Side-chain swaps in a minibinder against a Pseudomonadota esterase

The target is an esterase from Pseudomonadota, possibly a single domain of it.

Target sequence: MAPLDSMDAYIAYAEKQAAFVSQVSLYTYIKTRAGTQWPKLFEDETYLKSMKMARWHIFGAAVADLSIYLGAMLVKRGAADARTAQDLSRQVIIRILSNYQQDDIPAKDFAEMTDEGLLRCDHADWTELAEGPAAFQPSADALIRWAPIADELKTLDEEIVRNSIHMRWINVRRDIKDNLVADAVIASA

Starting binder sequence: MEERIVFDLKNMDPDKIWLTVMFLADTSGKPTIVTIKSKDGKTKTYTIKGDDGDVIFEIFKEIYR

Computed backbone of the complex, before any changes:
Amino acid sequence: MAPLDSMDAYIAYAEKQAAFVSQVSLYTYIKTRAGTQWPKLFEDETYLKSMKMARWHIFGAAVADLSIYLGAMLVKRGAADARTAQDLSRQVIIRILSNYQQDDIPAKDFAEMTDEGLLRCDHADWTELAEGPAAFQPSADALIRWAPIADELKTLDEEIVRNSIHMRWINVRRDIKDNLVADAVIASA
Amino acid sequence: MEERIVFDLKNMDPDKIWLTVMFLADTSGKPTIVTIKSKDGKTKTYTIKGDDGDVIFEIFKEIYR
């Protein structure tokens, strides 16, 4: 993996990983439950609308989770103070999500996904770097909440599904710890 | 023998295109060549081989950005 040594690389990495984790986690869960009926999803317009809402809510939560984690890493490494991390993470969330407004989703609904992430930035404790599942709980919560699967099945699946998305976030956190060049990111901001 | 699929963003539901892409990424087997024609008429071609995160992300951007 190339070093994250500029603001552009930092933002592109956040966008890429948030998209990958959110989409693969969602679609893997759906496929597991649909089994051989997976192709039938192409034919059900109501189901496609539910998948659309799940996609964007989970993606939005993932962007916020990762943007906040990256900001906390800048503070942990001494490259930014808490105010800088807050401001930067807000801008990263806005920059990424503003590219994805869909014509068939009301602007108000899409703005709410962004605002939720911004509110999290405003209440984050930037001097504490969350480790483990708690740092990425909101995207796991969004996956469980929004996946278009019956609630009784979600109750049975919850622990396995949460563990699956958390394992993907472990890999992302490892990549960041190994490859983030925090001073270079701030210098290019 | 490679499979070839063309998606036209002007005329096709992006959610159906994306569902198809995620299905293709999930299948084990021969690579699939995917051509996406954007609304401005430009084309881009991708090779899907399993769940390659880089290729999947580039397609995600093309469909939804």
């Amino acid at each position: 993996m190339a070093p994250l040594d500029s603001m552009d690389a930092y933002i592109a990495y956040a966008e890429k990983q948030a998209a990958f984790v959110s989409q693969v986690s969602l679609y893997t869960y759906i496929k597991t439950r649909a089994g051989t009926q997976w192709p039938k999803l192409f034919e059900d317009e109501t189901y496609l609308k539910s998948m659309k809402m799940a996609r964007w809510h989970i993606f939005g939560a993932a962007v916020a989770d990762l943007s906040i984690y990256l900001g906390a890493m800048l503070v942990k490494r001494g490259a930014a103070d808490a105010r800088t991390a807050q401001d930067l993470s807000r801008q990263v969330i806005i920059r990424i999500l503003s590219n994805y407004q869909q014509d068939d989703i009301p602007a108000k609904d899409f703005a709410e996904m962004t605002d939720e992430g911004l509110l999290r930035c405003d209440h984050a404790d930037w001097t504490e770097l969350a480790e483990g599942p708690a740092a990425f709980q909101p995207s796991a919560d969004a996956l469980i909440r929004w996946a278009p699967i019956a609630d009784e099945l979600k109750t049975l699946d919850e622990e396995i599904v949460r563990n699956s998305i958390h394992m993907r976030w472990i890999n992302v956190r490892r990549d960041i710890k190994d490859n983030l060049v925090a001073d270079a990111v701030i210098a290019s901001a | 023998m490679e499979e070839r699929i063309v998606f036209d963003l002007k005329n096709m539901d992006p959610d159906k295109i994306w569902l198809t892409v995620m299905f293709l990424a999930d299948t084990s087997g021969k690579p699939t060549i995917v051509t996406i024609k954007s609304k401005d008429g430009k084309t881009k071609t991708y090779t899907i081989k399993g769940d390659d995160g880089d290729v999947i992300f580039e397609i995600f951007k093309e469909i939804y950005r």

All structures and outcomes here are computed, and none has been confirmed by experiment.

1. K61V replaces a lysine in the binder's second helix that only grazes target Glu15 and Tyr100. Summary for K61V: a large predicted setback. The model cannot place this binder reliably, so the starting design remains the current lead. Such faint contacts don't explain the loss, though branched valine may suit the helix poorly, and the positive charge may matter near target Glu15.

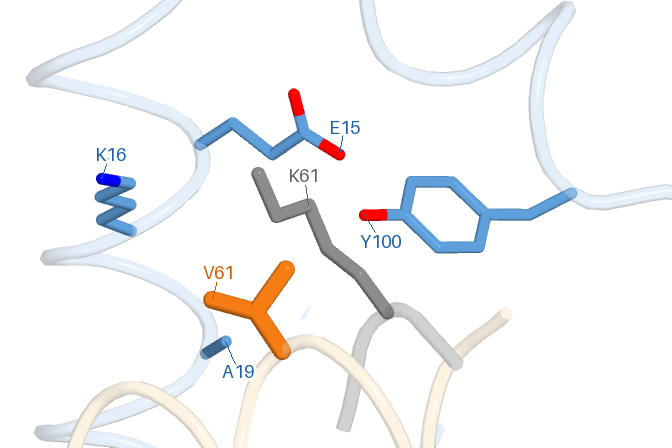
K61V beside target Glu15, Lys16, Ala19 and Tyr100, with the old side chain gray, the new one orange and target residues blue. Each close-up shows one of several predicted models, with close polar atoms joined by dashes; only those that persist from model to model count as bonds in the text.

2. I56F, also in the second helix, changes an isoleucine that has no consistent contact with the target. Relative to the current lead, it is predicted to be beneficial for binding. The new ring rests against target Phe20, suggesting that the larger side chain reaches a hydrophobic surface that isoleucine misses. The swap is carried forward.

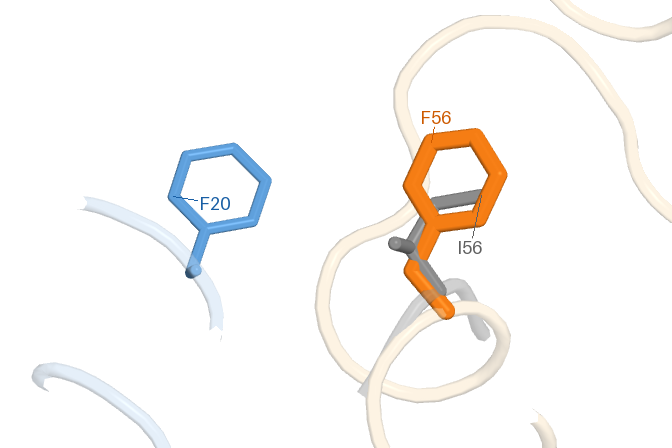
I56F with target Phe20.

3. D15T/L19F/Y64F alters both helices. In the first, binder Asp15 forms salt bridges with target Lys52 and Arg55 but lies near the target's negative Asp104, while binder Leu19 touches target Phe42. In the second, binder Tyr64 lies against target Arg55, Trp56 and Tyr100, hydrogen bonding to the arginine. Per the model, the combination probably boosts affinity, and it becomes the current lead. Binder Thr15 meets target Leu48, Met51 and Lys52, and binder Asp13 takes over the salt bridge to that lysine. Binder Phe19 spreads across target Leu26, Tyr27, Trp38, Phe42, Met51 and Arg55, while binder Phe64 keeps the tyrosine's packing without its hydroxyl bond. Fuller hydrophobic packing is a plausible reason, but no swap can be credited alone.

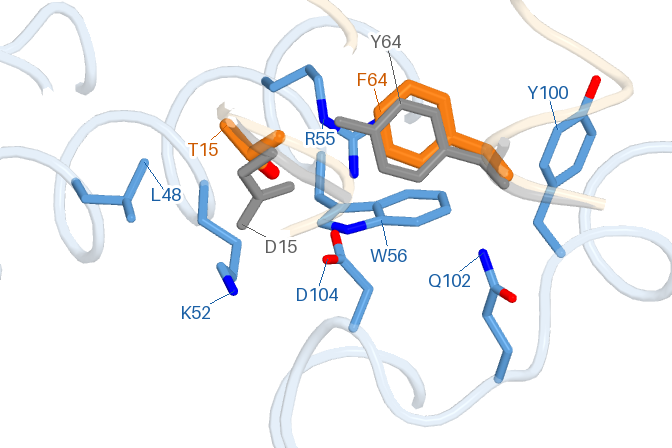
Y64F and D15T among target Leu48, Lys52, Arg55, Trp56 and Tyr100.

4. D13R/M22L/F56H reverses the charge of a binder loop aspartate that touches target Leu48 and pairs with Lys52. Binder Met22, in the first helix, lies along target Gln23, Val24 and Tyr27, and binder Phe56 has no persistent partner in the current lead. The predicted verdict: a major setback. No dependable bound arrangement emerges. Arginine could repel target Lys52, but its effect can't be separated from the other swaps.

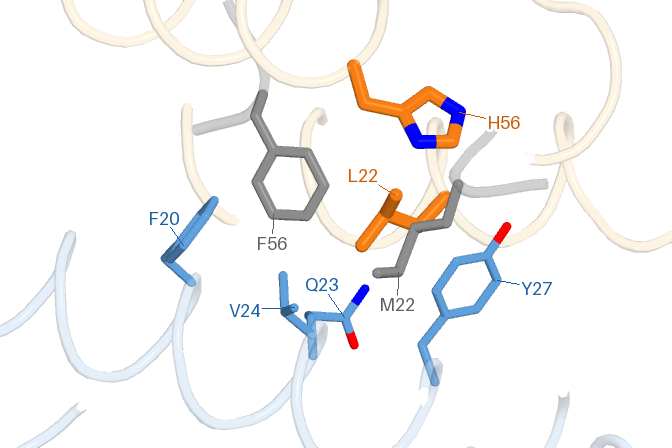
M22L and F56H near target Phe20, Gln23, Val24 and Tyr27.

5. G53P replaces a glycine at the start of the second helix that just brushes target Lys16 and Phe20. It is expected to be neutral for binding and is not kept. The proline and binder Asp51 now touch target Phe20, and binder Phe56 reaches target Ala19. Proline often fits a helix's first turn, which may explain the tolerance, but the added contacts bring no clear gain.

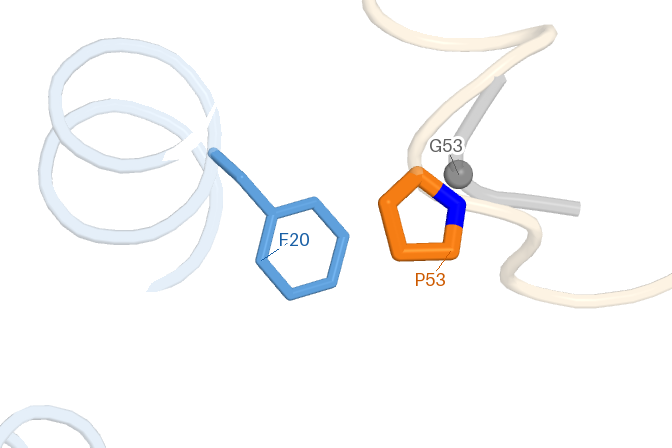
G53P with target Phe20.

6. D51G removes a binder loop side chain that makes no lasting contact with the target. According to the model, this probably leaves affinity unchanged, and the current lead keeps its aspartate. Glycine doesn't engage the target either, so there is presumably little to lose in this background.

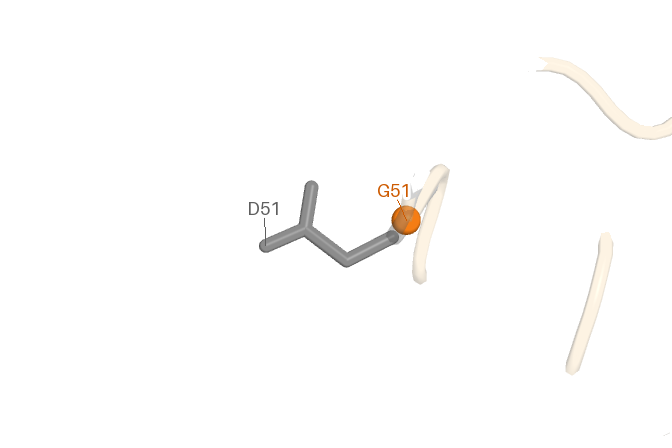
D51G, with no target residue near enough to show.

7. F57I exchanges a second-helix ring lying against target Glu15, Lys16 and Ala19. Summary for F57I: a neutral change in the prediction, and it is not adopted. Isoleucine keeps target Glu15 and Lys16, binder Phe56 picks up target Ala19, and binder Lys61 forms a salt bridge with target Glu15. Some packing around the first helix is lost, so gains and losses may cancel.

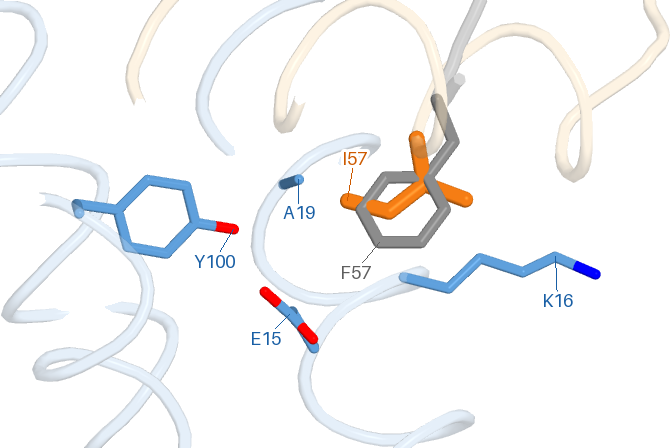
F57I beside target Glu15, Lys16, Ala19 and Tyr100.

8. F23Y/F56M/F64Y changes three binder phenylalanines. Phe23, in the first helix, touches target Trp38 and Pro39; Phe56 has no regular partner; and Phe64 sits against target Arg55, Trp56 and Tyr100. The set is predicted to be strongly detrimental to binding. Binder Tyr64 regains its hydrogen bond to target Arg55, but binder Tyr23 keeps only target Trp38, and the methionine finds no partner. Binder Thr15 also loses target Leu48 and Met51. The hydroxyls may be costly to bury or may shift the fit, though neither is tested alone.

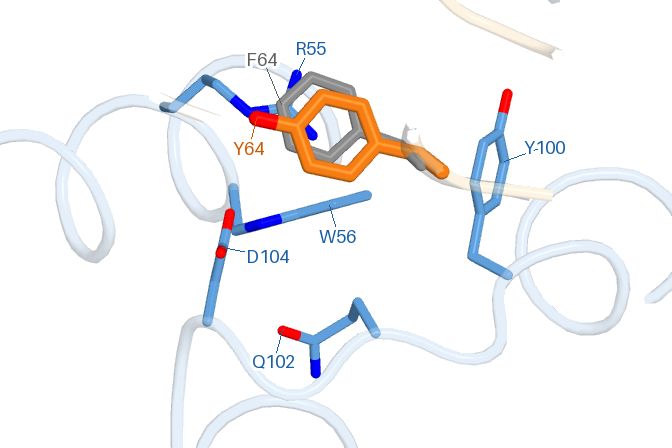
F64Y among target Arg55, Trp56, Tyr100, Gln102 and Asp104.

9. F56M/F60Y/K61Q/F64R reworks the second helix. Binder Phe56 and Lys61 have little direct contact, whereas binder Phe60 nestles against target Ala19, Gln23, Phe59 and Tyr100, and binder Phe64 against target Arg55, Trp56 and Tyr100. Per the model, this design probably lowers affinity sharply. There is no trustworthy complex to inspect. One possible cause is placing arginine in an aromatic patch beside the positive target Arg55, though the other swaps could contribute.

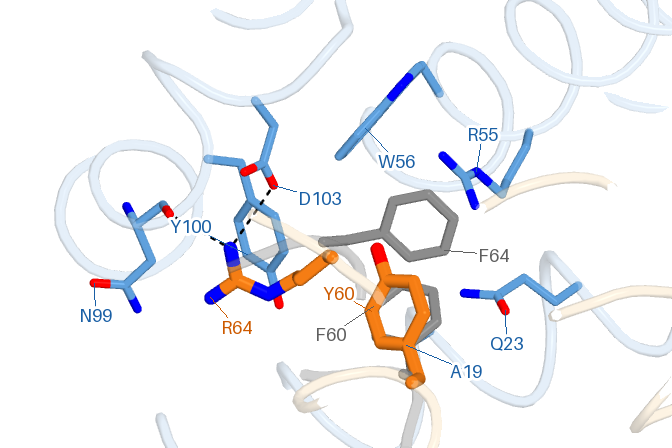
F60Y and F64R near target Ala19, Gln23, Arg55, Trp56 and Tyr100.

10. M12E/W18L/M22L/G53P includes a binder loop methionine with no stable contact and the glycine that skims target Lys16 and Phe20. In the first helix, binder Trp18 hydrogen bonds to target Gln23, and binder Met22 covers target Gln23, Val24 and Tyr27. Summary for this set: a predicted improvement, and all four swaps enter the current lead. Binder Leu18 touches target Gln23, binder Leu22 touches target Tyr27, and the glutamate stays unengaged. Binder Pro53, Asp51 and Phe56 gather around target Phe20. Since G53P alone is neutral, the gain probably needs at least one of the other swaps; perhaps the compact leucines let both helices settle better.

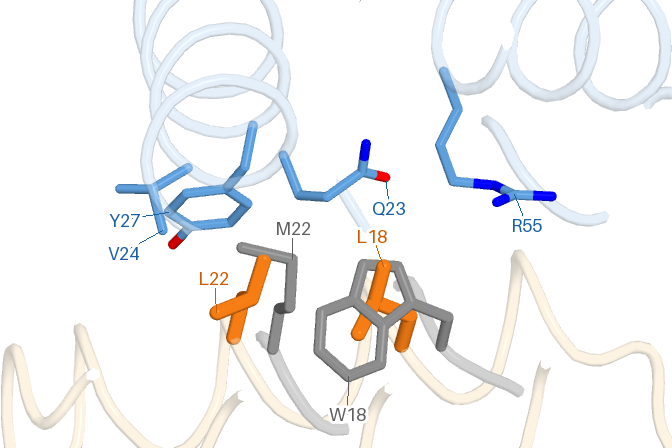
M22L and W18L with target Gln23, Val24, Tyr27 and Arg55.

11. D13W/K16V/L22F/P53F replaces binder Asp13 (on target Leu48 and Lys52), binder Lys16 (on target Phe42), binder Leu22 (on target Tyr27) and binder Pro53 (on target Lys16 and Phe20). Against the current lead, it is expected to be highly detrimental to binding. The new rings do find partners, including target Glu45, Thr28 and Gln17, and valine touches target Phe42 and Leu48. However, the salt bridge to target Lys52 disappears, and binder Thr15 and Leu18 lose earlier packing. The added bulk may push the first helix out of position.

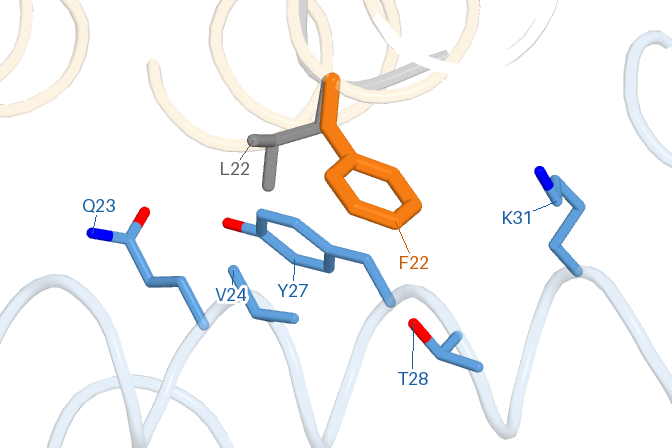
L22F beside target Gln23, Val24, Tyr27, Thr28 and Lys31.

12. D26E/D51G/F56A/R65M changes binder Asp26 in the first helix and binder Asp51 and Arg65 in loops, which form salt bridges with target Lys31, Arg168 and Glu15, respectively. Binder Phe56 by now lies against target Ala19, Phe20 and Gln23. The model indicates that affinity probably falls steeply, and it finds no convincing placement. Losing charge pairs and a ring together could explain this. The earlier neutral result for D51G may no longer apply, because that aspartate now engages the target.

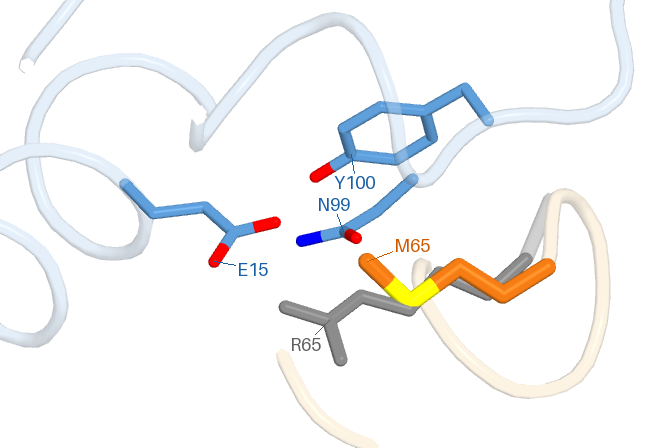
R65M near target Glu15, Asn99 and Tyr100.

13. K30E reverses the charge of a binder loop residue with no sustained target contact. The computed verdict: a neutral change, which is not carried forward. Glutamate also stays off the target, although binder Leu22 gains a contact with target Gln23. Charge probably matters little at this spot.

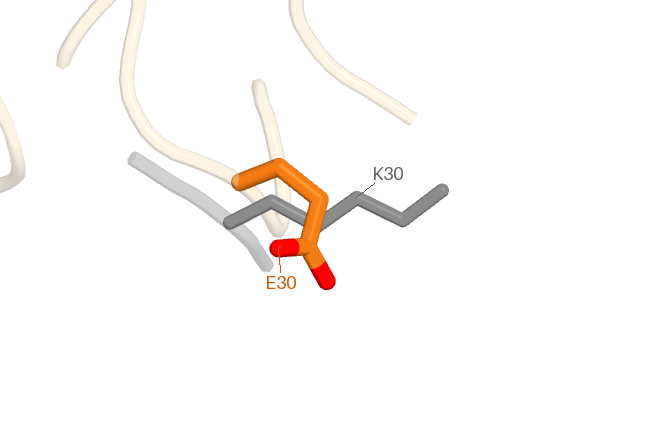
K30E, with no target residue within drawing range.

14. D26Q/D52E/P53Y replaces binder Asp26, which hydrogen bonds to target Tyr27 and pairs with target Lys31. Binder loop residue Asp52 only skims target Phe20, while binder Pro53 rests on target Lys16 and Phe20. The design is predicted to be much worse for binding than the current lead. Glutamine still touches target Tyr27 but makes neither polar interaction, glutamate has no partner, and tyrosine keeps only target Phe20, which binder Asp51 loses. Both the missing charge pair and crowding at the start of the second helix are plausible causes.

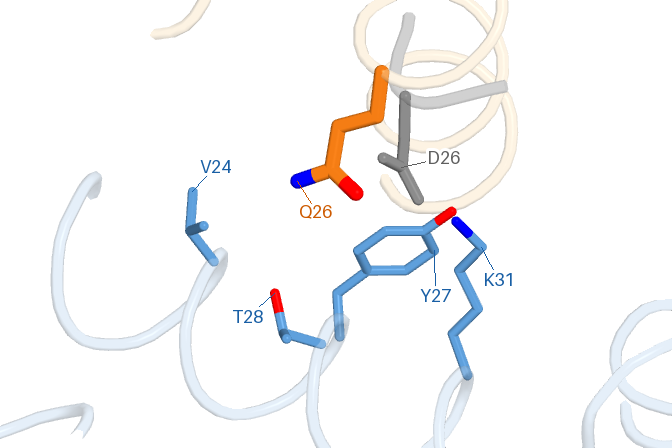
D26Q with target Val24, Tyr27, Thr28 and Lys31.

15. F57S puts a small polar residue in place of the binder ring on target Glu15, Lys16 and Ala19. Per the model, it probably does not alter affinity, so the current lead stands. Serine keeps only target Lys16, while binder Lys61 moves against target Glu15. Together with F57I, this suggests that the ring is dispensable, perhaps because the lysine compensates.

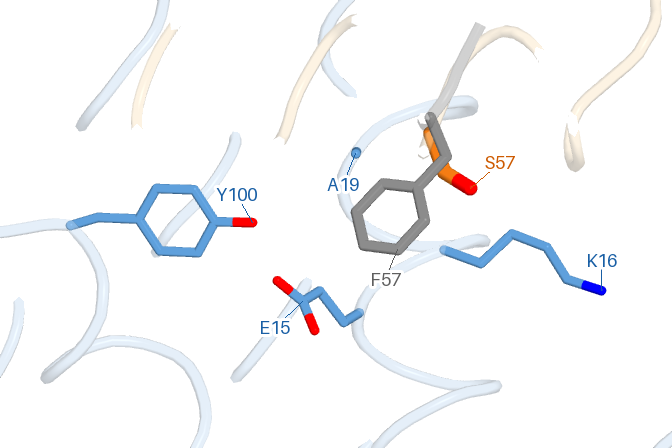
F57S beside target Glu15, Lys16, Ala19 and Tyr100.

The best overall is design 10, which carries M12E/D15T/W18L/L19F/M22L/G53P/I56F/Y64F. It is predicted to bind far better than the starting design, and its interface is modelled with confidence.

Final binder sequence: MEERIVFDLKNEDPTKILFTVLFLADTSGKPTIVTIKSKDGKTKTYTIKGDDPDVFFEIFKEIFR

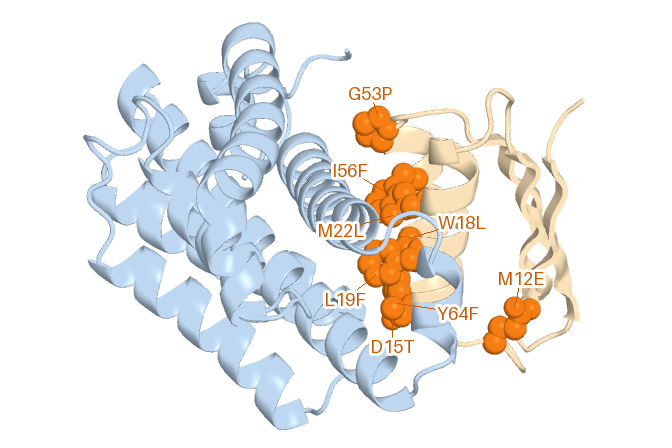
The final complex, with the target pale blue, the binder pale orange and side chains that differ from the start as orange spheres.

The predictions favor two helices with hydrophobic faces fitted to the target's aromatic residues. On the first, binder Phe19 and Phe23 cover the patch around target Tyr27 and Trp38, alongside leucines at binder positions 18 and 22 and a threonine at 15 that hydrogen bonds to target Arg55. On the second, binder Phe56 reaches target Phe20, the only gain traced to a single swap, while binder Phe60 and Phe64 cover target Trp56, Phe59 and Tyr100. Around this core, the favored design pairs binder Asp13, Asp26, Asp51, Asp54 and Arg65 with target Lys52, Lys31, Arg168, Lys16 and Glu15, respectively.

Binder positions 30 and 57 tolerate the swaps tried, whereas valine at 61 is strongly disfavored. On the less direct evidence of combined swaps, the predictions also argue against removing the salt bridges, putting large rings at binder positions 13, 22 or 53, and making the rings at 23, 60 or 64 more polar.